A minibinder against [ribosomal protein bS18]-alanine N-acetyltransferase

The target was the [ribosomal protein bS18]-alanine N-acetyltransferase from Pseudomonadota.

Target sequence: MTMPPRPAGAQATLLAHIHARAFPPTHRWDAQAMQALLDMPGVSVVMAAGDVPGFIMVRTLPDEAEILTFAVDPAWRRQGIGRGLLACCMRQAGAAGARTLFLEVAMDNAPAMALYRASGFVQVGVRRNYYPDGMDACVMRLDI

Starting minibinder sequence: MLTEKQRRYLGPAIKLVLFAFRVPPGEDEDFGDTFLRFVEENPEVLAELKARFGPEAMEEIIRELRREREER

The predicted pose of the binder on its target:
């Protein structure tokens, strides 16, 4: 007998709120989905400092890590919040033993693409029709 | 066409599958087809998806993705 999905806690609710401000409606995840991801082994979240609404969610395996989602409230963008979160994520993944970091990003998300390239990520592939609205994803990799 | 609720679960469900199987980048296949293949070939992964995201929601998502595959 499978257990029913557990209700979303306060952290999952906060993450979903931030996510909804950062992503178009067809790419948003709700609090229940956030809770399901938080419950997976190896998943952790880096929150922006202070009360700034931003976070990065990462899953770490023994030799690699994956950014599951990364959101900064648009009202706080262009202040280095995203760069800081990504730098912290890279340091934490490396400290946990990961040698590579992967992510998917929407092909039309030029600001995120620019941030990732500036941090040393390179495109290693495409996933066609990855998003529910048919948008392709660029797959990016960083050696750490 | 997926409903708004189904869209909110599909992304996280995809992350679970990608993570479980370390699906390589650069495939020319439609990613909905890739997701279905892994789910159809691995009943234990489907069971986990249903447990985490709800059986009814996942069954509807899979049904719609199958319909889309047939239309291609």
């Amino acid at each position: 007998m499978t257990m029913p999905p557990r209700p979303a806690g306060a952290q999952a609710t906060l993450l979903a709120h931030i996510h909804a401000r950062a992503f178009p409606p067809t790419h948003r995840w709700d609090a229940q989905a956030m809770q399901a991801l938080l419950d997976m082994p190896g998943v952790s979240v880096v929150m922006a400092a202070g009360d700034v609404p931003g976070f990065i969610m990462v899953r770490t395996l023994p030799d690699e890590a994956e950014i599951l989602t990364f959101a900064v409230d648009p009202a706080w963008r262009r202040q280095g919040i995203g760069r800081g979160l990504l730098a912290c994520c890279m340091r934490q993944a490396g400290a946990a033993g990961a040698r590579t970091l992967f992510l998917e990003v929407a092909m039309d998300n030029a600001p995120a693409m620019a941030l990732y390239r500036a941090s040393g990520f390179v495109q290693v592939g495409v996933r066609r029709n990855y998003y529910p609205d048919g948008m392709d994803a660029c797959v990016m990799r960083l050696d750490i | 066409m997926l409903t708004e609720k189904q869209r909110r679960y599909l992304g996280p469900a995809i992350k679970l599958v990608l993570f479980a199987f370390r699906v390589p980048p650069g495939e020319d296949e439609d990613f909905g087809d890739t997701f279905l293949r892994f789910v159809e070939e691995n009943p234990e992964v489907l069971a986990e998806l249903k447990a985490r995201f709800g059986p009814e929601a996942m069954e509807e998502i899979i049904r719609e993705l199958r319909r889309e595959r047939e239309e291609r």

All structures and changes in binding described here were computational predictions, and none was checked by experiment.

The first mutant combined R8S and F19R, both in the binder's first helix, and was predicted to bind better than the starting design. R8 had only rested against target D30, whereas serine hydrogen-bonded to both its side chain and its backbone. F19 had lain against target R59 and L61; arginine formed salt bridges with the nearby target E64 and E66 and reached target F102. Binder K15 gave up its own bridge to E66, while binder K5 gained one to target D30. Both substitutions gave acidic residues a polar partner, but their contributions could not be separated. This mutant became the incumbent, the design on which further substitutions were made and against which they were judged.

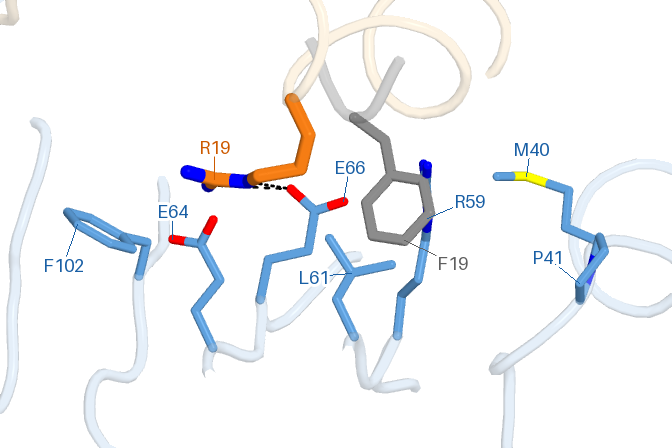
F19R, with the old side chain in gray, the new one in orange and target residues, including R59, E64 and E66, in blue. Only one of the repeated predictions is pictured each time, with dashes for its possible hydrogen bonds; a bond that most other predictions lack is treated as absent in the text.

K15R with L16H left predicted binding about the same. Arginine preserved the lysine's salt bridge to target E104 and hydrogen bond to target Y130, and added a hydrogen bond to the backbone of target L68, but lost contact with target W29. Histidine only grazed target M40, against which leucine had packed. Gains and losses may have cancelled, and the incumbent was kept.

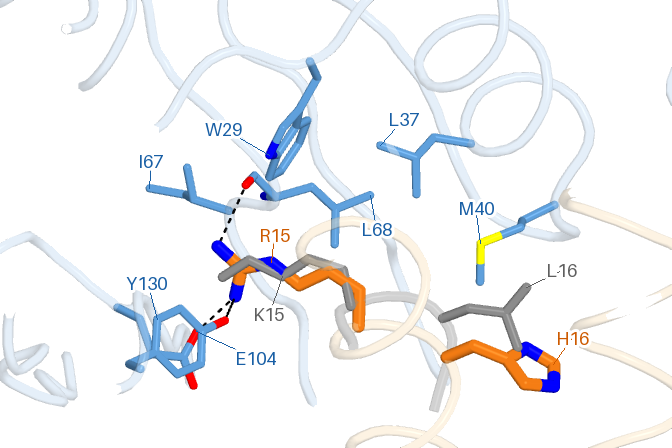
K15R and L16H beside target W29, M40, L68, E104 and Y130.

Pairing L16F with E29L was predicted to impair binding severely. Phenylalanine still met target M40, and loop position 29 only brushed target R128 with either side chain. Binder S8 lost its hydrogen bond to the backbone of target D30. The larger ring may have shifted the helix, or removing a negative charge near R128 may have been costly. Neither substitution was retained.

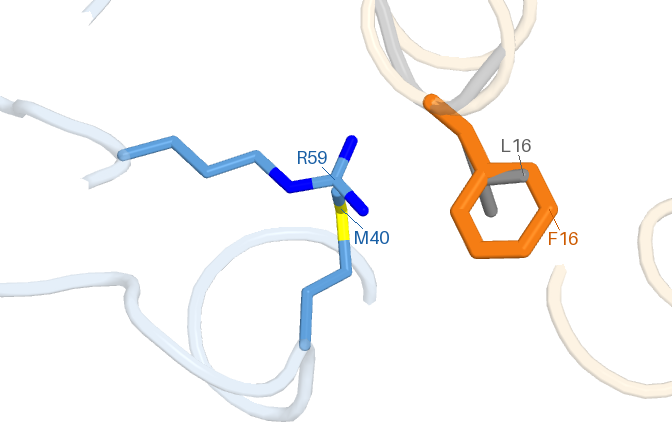
L16F with target M40 and R59.

K15F brought a large predicted loss. Lysine had laid its hydrocarbon stem against target W29 and L68 while its charged tip engaged target E104 and Y130. The mutant could not be placed reliably on the target, so its contacts were unknown, but a phenyl ring could have supplied neither the salt bridge nor the hydrogen bond.

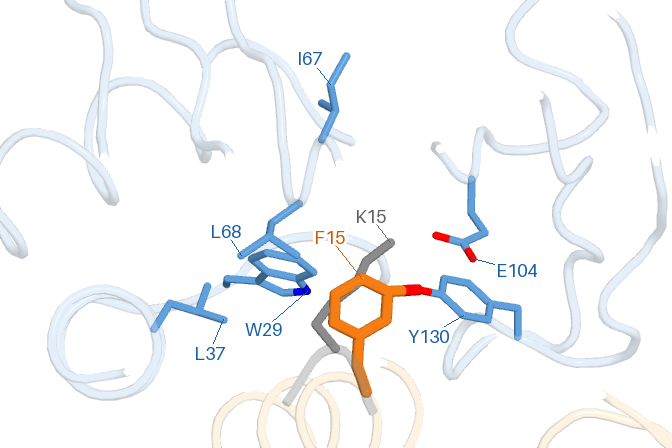
K15F among target W29, L68, E104 and Y130.

The P12I mutant ranked far below the incumbent. Proline had nestled against target W29, A33 and L37, and with isoleucine no dependable bound arrangement emerged. This hydrophobic patch probably suited the compact ring better than a branched side chain.

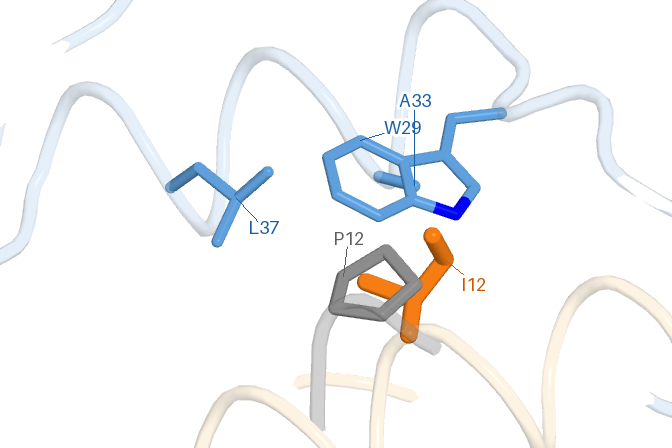
P12I facing target W29, A33 and L37.

G11D was predicted to weaken binding greatly. Glycine had made only glancing contact with target W29. Aspartate added little beyond a light touch on target P132, and binder R7 lost its contact with target T26. A plausible cost was placing a charge beside nonpolar rings with no partner to compensate.

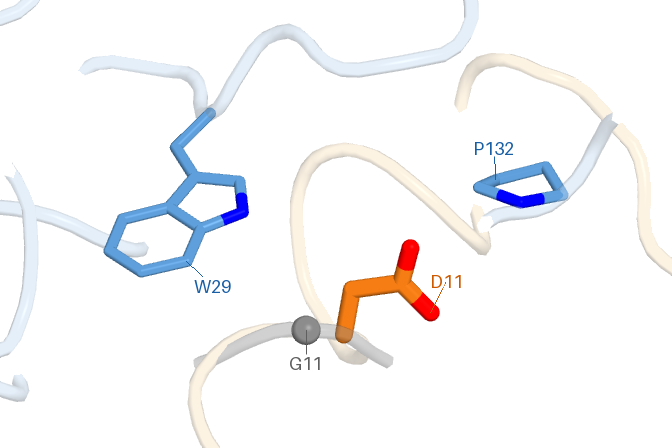
G11D near target W29 and P132.

A mutant carrying R7I and G54M was predicted to bind much worse. The long side chain of R7 had leaned on target T26 and P132, while G54, in a binder loop, scarcely reached target P5. The modelled complex was too uncertain to show new contacts. Either the lost reach of arginine or the lost flexibility of glycine could have been responsible.

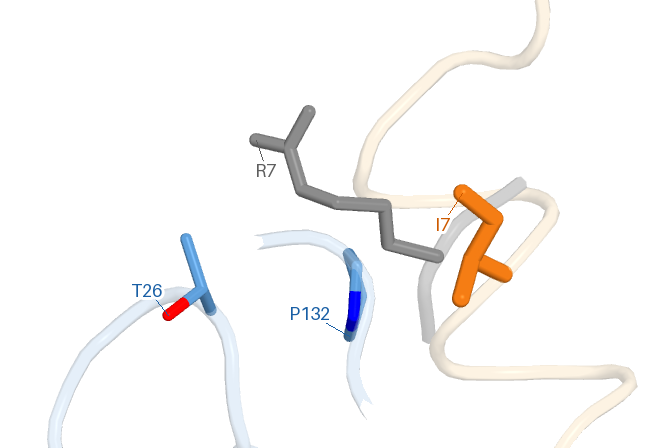
R7I with target T26 and P132.

F38Y, in the second helix, was predicted to improve binding. Neither phenylalanine nor tyrosine made lasting contact with the target. Elsewhere, binder D30 recovered packing against target N129 that had disappeared in the first mutant, and binder R19 lost contact with target F102. These shifts did not clearly explain the gain, which may have arisen within the binder's own fold. The mutant became the incumbent, now carrying R8S, F19R and F38Y.

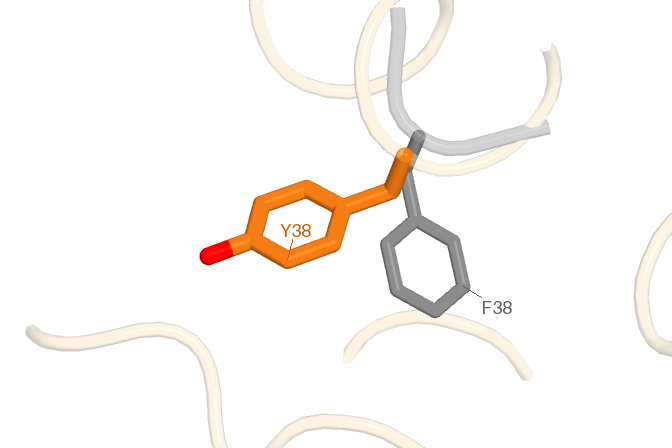
F38Y, with no target residue close enough to be drawn.

Against this incumbent, G11Q ranked lower. Where glycine had hardly met the target, glutamine contacted target W29, Y130, Y131 and P132 and hydrogen-bonded to the backbone of Y130. However, binder K15 lost its hydrogen bond to Y130, and target D30 lost both its salt bridge with binder K5 and its backbone hydrogen bond with binder S8. Filling the space apparently disturbed interactions worth more than those it created.

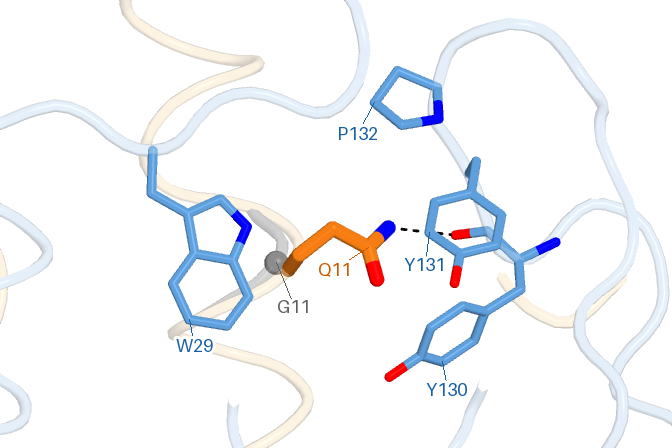
G11Q among target W29, Y130, Y131 and P132.

S8Q together with L16Y gave a predicted loss. Glutamine stayed against target D30 but made neither of the serine's hydrogen bonds, while tyrosine took over the leucine's contact with target M40. The missing bonds were the visible cost, although this mutant alone could not apportion the effect.

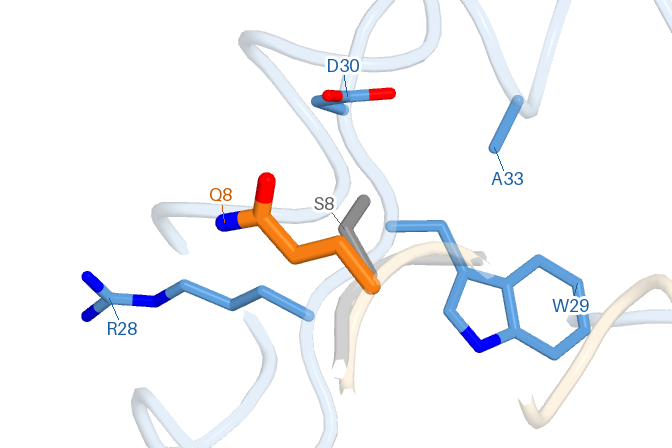
S8Q with target R28, W29, D30 and A33.

Combining G11Q with L16Y was predicted to weaken binding sharply. Glutamine again reached target W29 and the loop from Y130 to P132, and again the hydrogen bonds from binder K15 to Y130 and from binder S8 to the backbone of target D30 disappeared. Tyrosine lay against target M40. Since the loss exceeded that of G11Q alone, L16Y seemed to add a penalty.

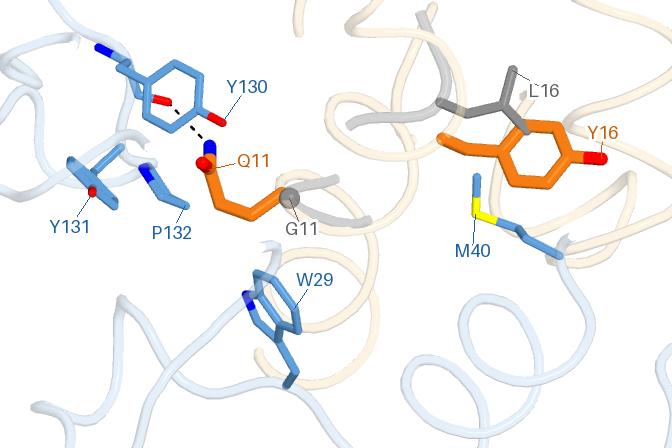
G11Q and L16Y with target W29, M40, Y130, Y131 and P132.

L16Y by itself was predicted to bind worse than the incumbent. Tyrosine contacted target M40 as leucine had, and binder R52 even gained a hydrogen bond to the backbone of target D39. The contacts therefore did not account for the loss, though a rigid aromatic ring may have fitted less comfortably.

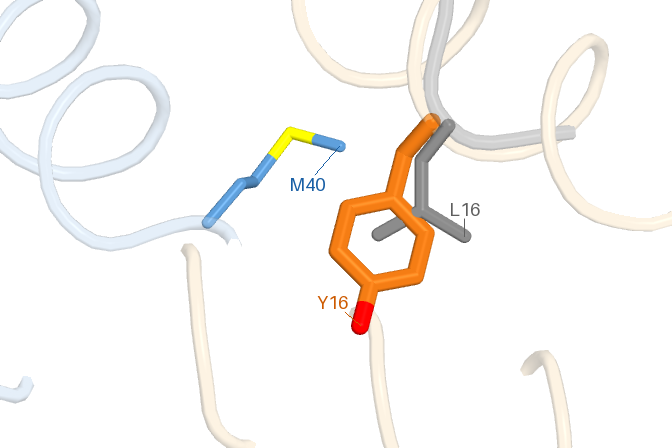
L16Y beside target M40.

On its own, S8Q produced a large predicted loss. Glutamine touched target W29 as well as target D30, but both hydrogen bonds to the aspartate were gone. The short serine evidently held its hydroxyl at a distance that the longer amide did not reproduce. Why the loss had been milder alongside L16Y was unclear.

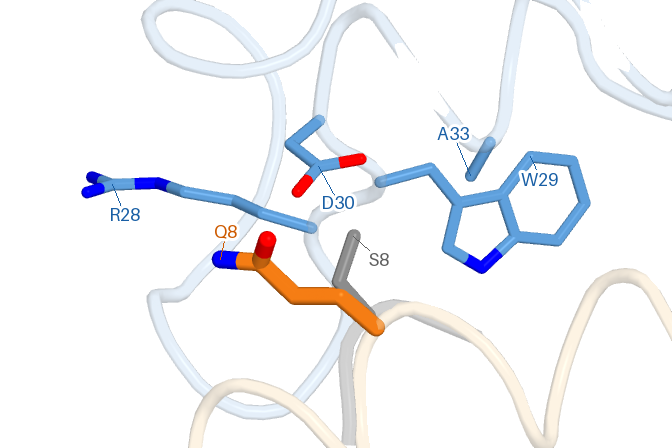
S8Q beside target W29 and D30.

S8Q with A51E ranked lower than the incumbent. Once more, glutamine met target D30 without the serine's hydrogen bonds. Position 51, in the third helix, had no persistent target contact as alanine or glutamate, so the interface did not explain why the pair lost less than S8Q alone.

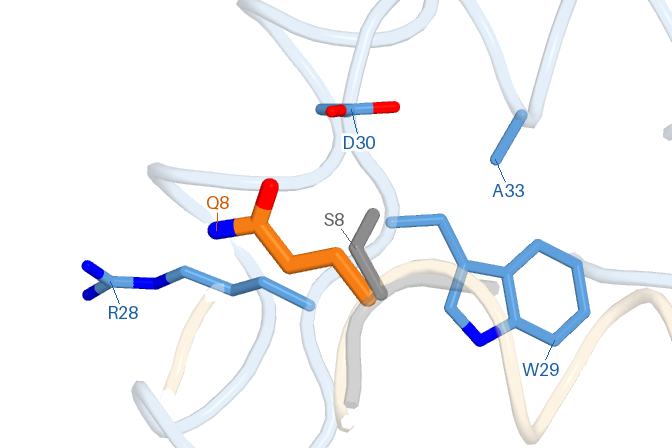
S8Q near target R28, W29, D30 and A33.

A51E alone was predicted to impair binding, so it offered no independent benefit. Neither side chain engaged the target steadily, and any effect through charge or helix stability remained conjecture.

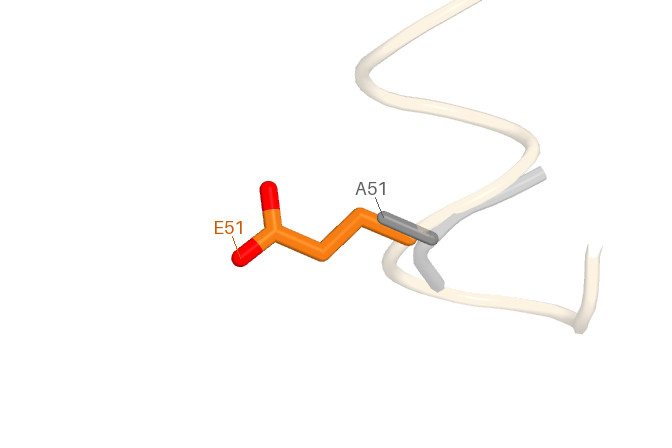
A51E, with no target residue near enough to be shown.

With L16R, binding was predicted to weaken. Arginine maintained the leucine's contact with target M40, but brought a positive charge to a nonpolar contact in the neighbourhood of target R59. As with tyrosine, simply touching the methionine seemed insufficient to replace a medium-sized aliphatic side chain.

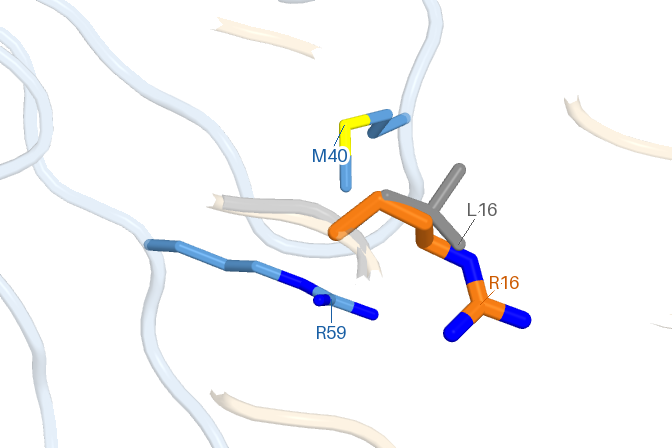
L16R with target M40 and R59.

The best design overall carried R8S, F19R and F38Y, and was predicted to bind far better than the starting minibinder, with a confidently modelled interface.

Final sequence: MLTEKQRSYLGPAIKLVLRAFRVPPGEDEDFGDTFLRYVEENPEVLAELKARFGPEAMEEIIRELRREREER

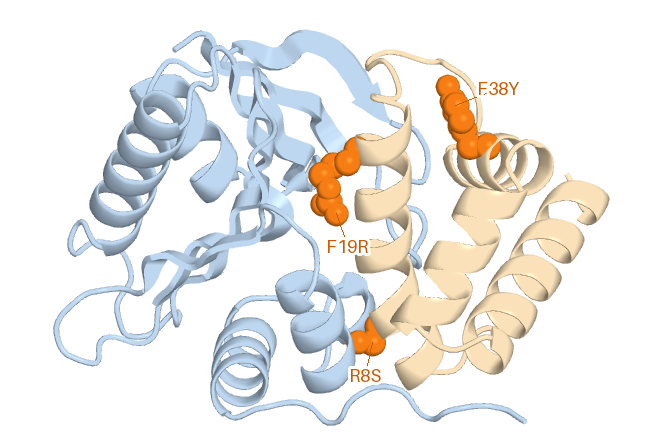
The final complex, with the target in pale blue, the binder in pale orange and the substituted side chains S8, R19 and Y38 as orange spheres.

The predictions favored a first helix with small residues where it approached target W29 and D30: a hydrogen-bonding serine at binder position 8, glycine at 11 and compact proline at 12. They favored leucine at 16 against target M40, and a long, positively charged side chain at 15 to reach target E104 and Y130. Binder K5 paired with target D30, binder R22 with target D63 and E64, and binder R7 lay along target T26 and P132. Arginine at 19 was supported only jointly with S8; in the final model it contacted target M40, R59 and E66, close to the like charge of R59, and its earlier salt bridges were no longer evident.

Other parts of the modelled interface were never varied. Hydrophobic binder residues I14, L18 and F31 gathered around target Y130, and the binder's backbone in and just after the first loop hydrogen-bonded to target R127 and R128. Away from the interface, the predictions preferred tyrosine at binder position 38 and alanine at 51. They argued against glutamine at 8, aspartate or glutamine at 11, isoleucine at 12, phenylalanine at 15, and tyrosine or arginine at 16. Above all, they favored preserving the polar bonds to target D30, E104 and Y130 over adding bulk for extra contact.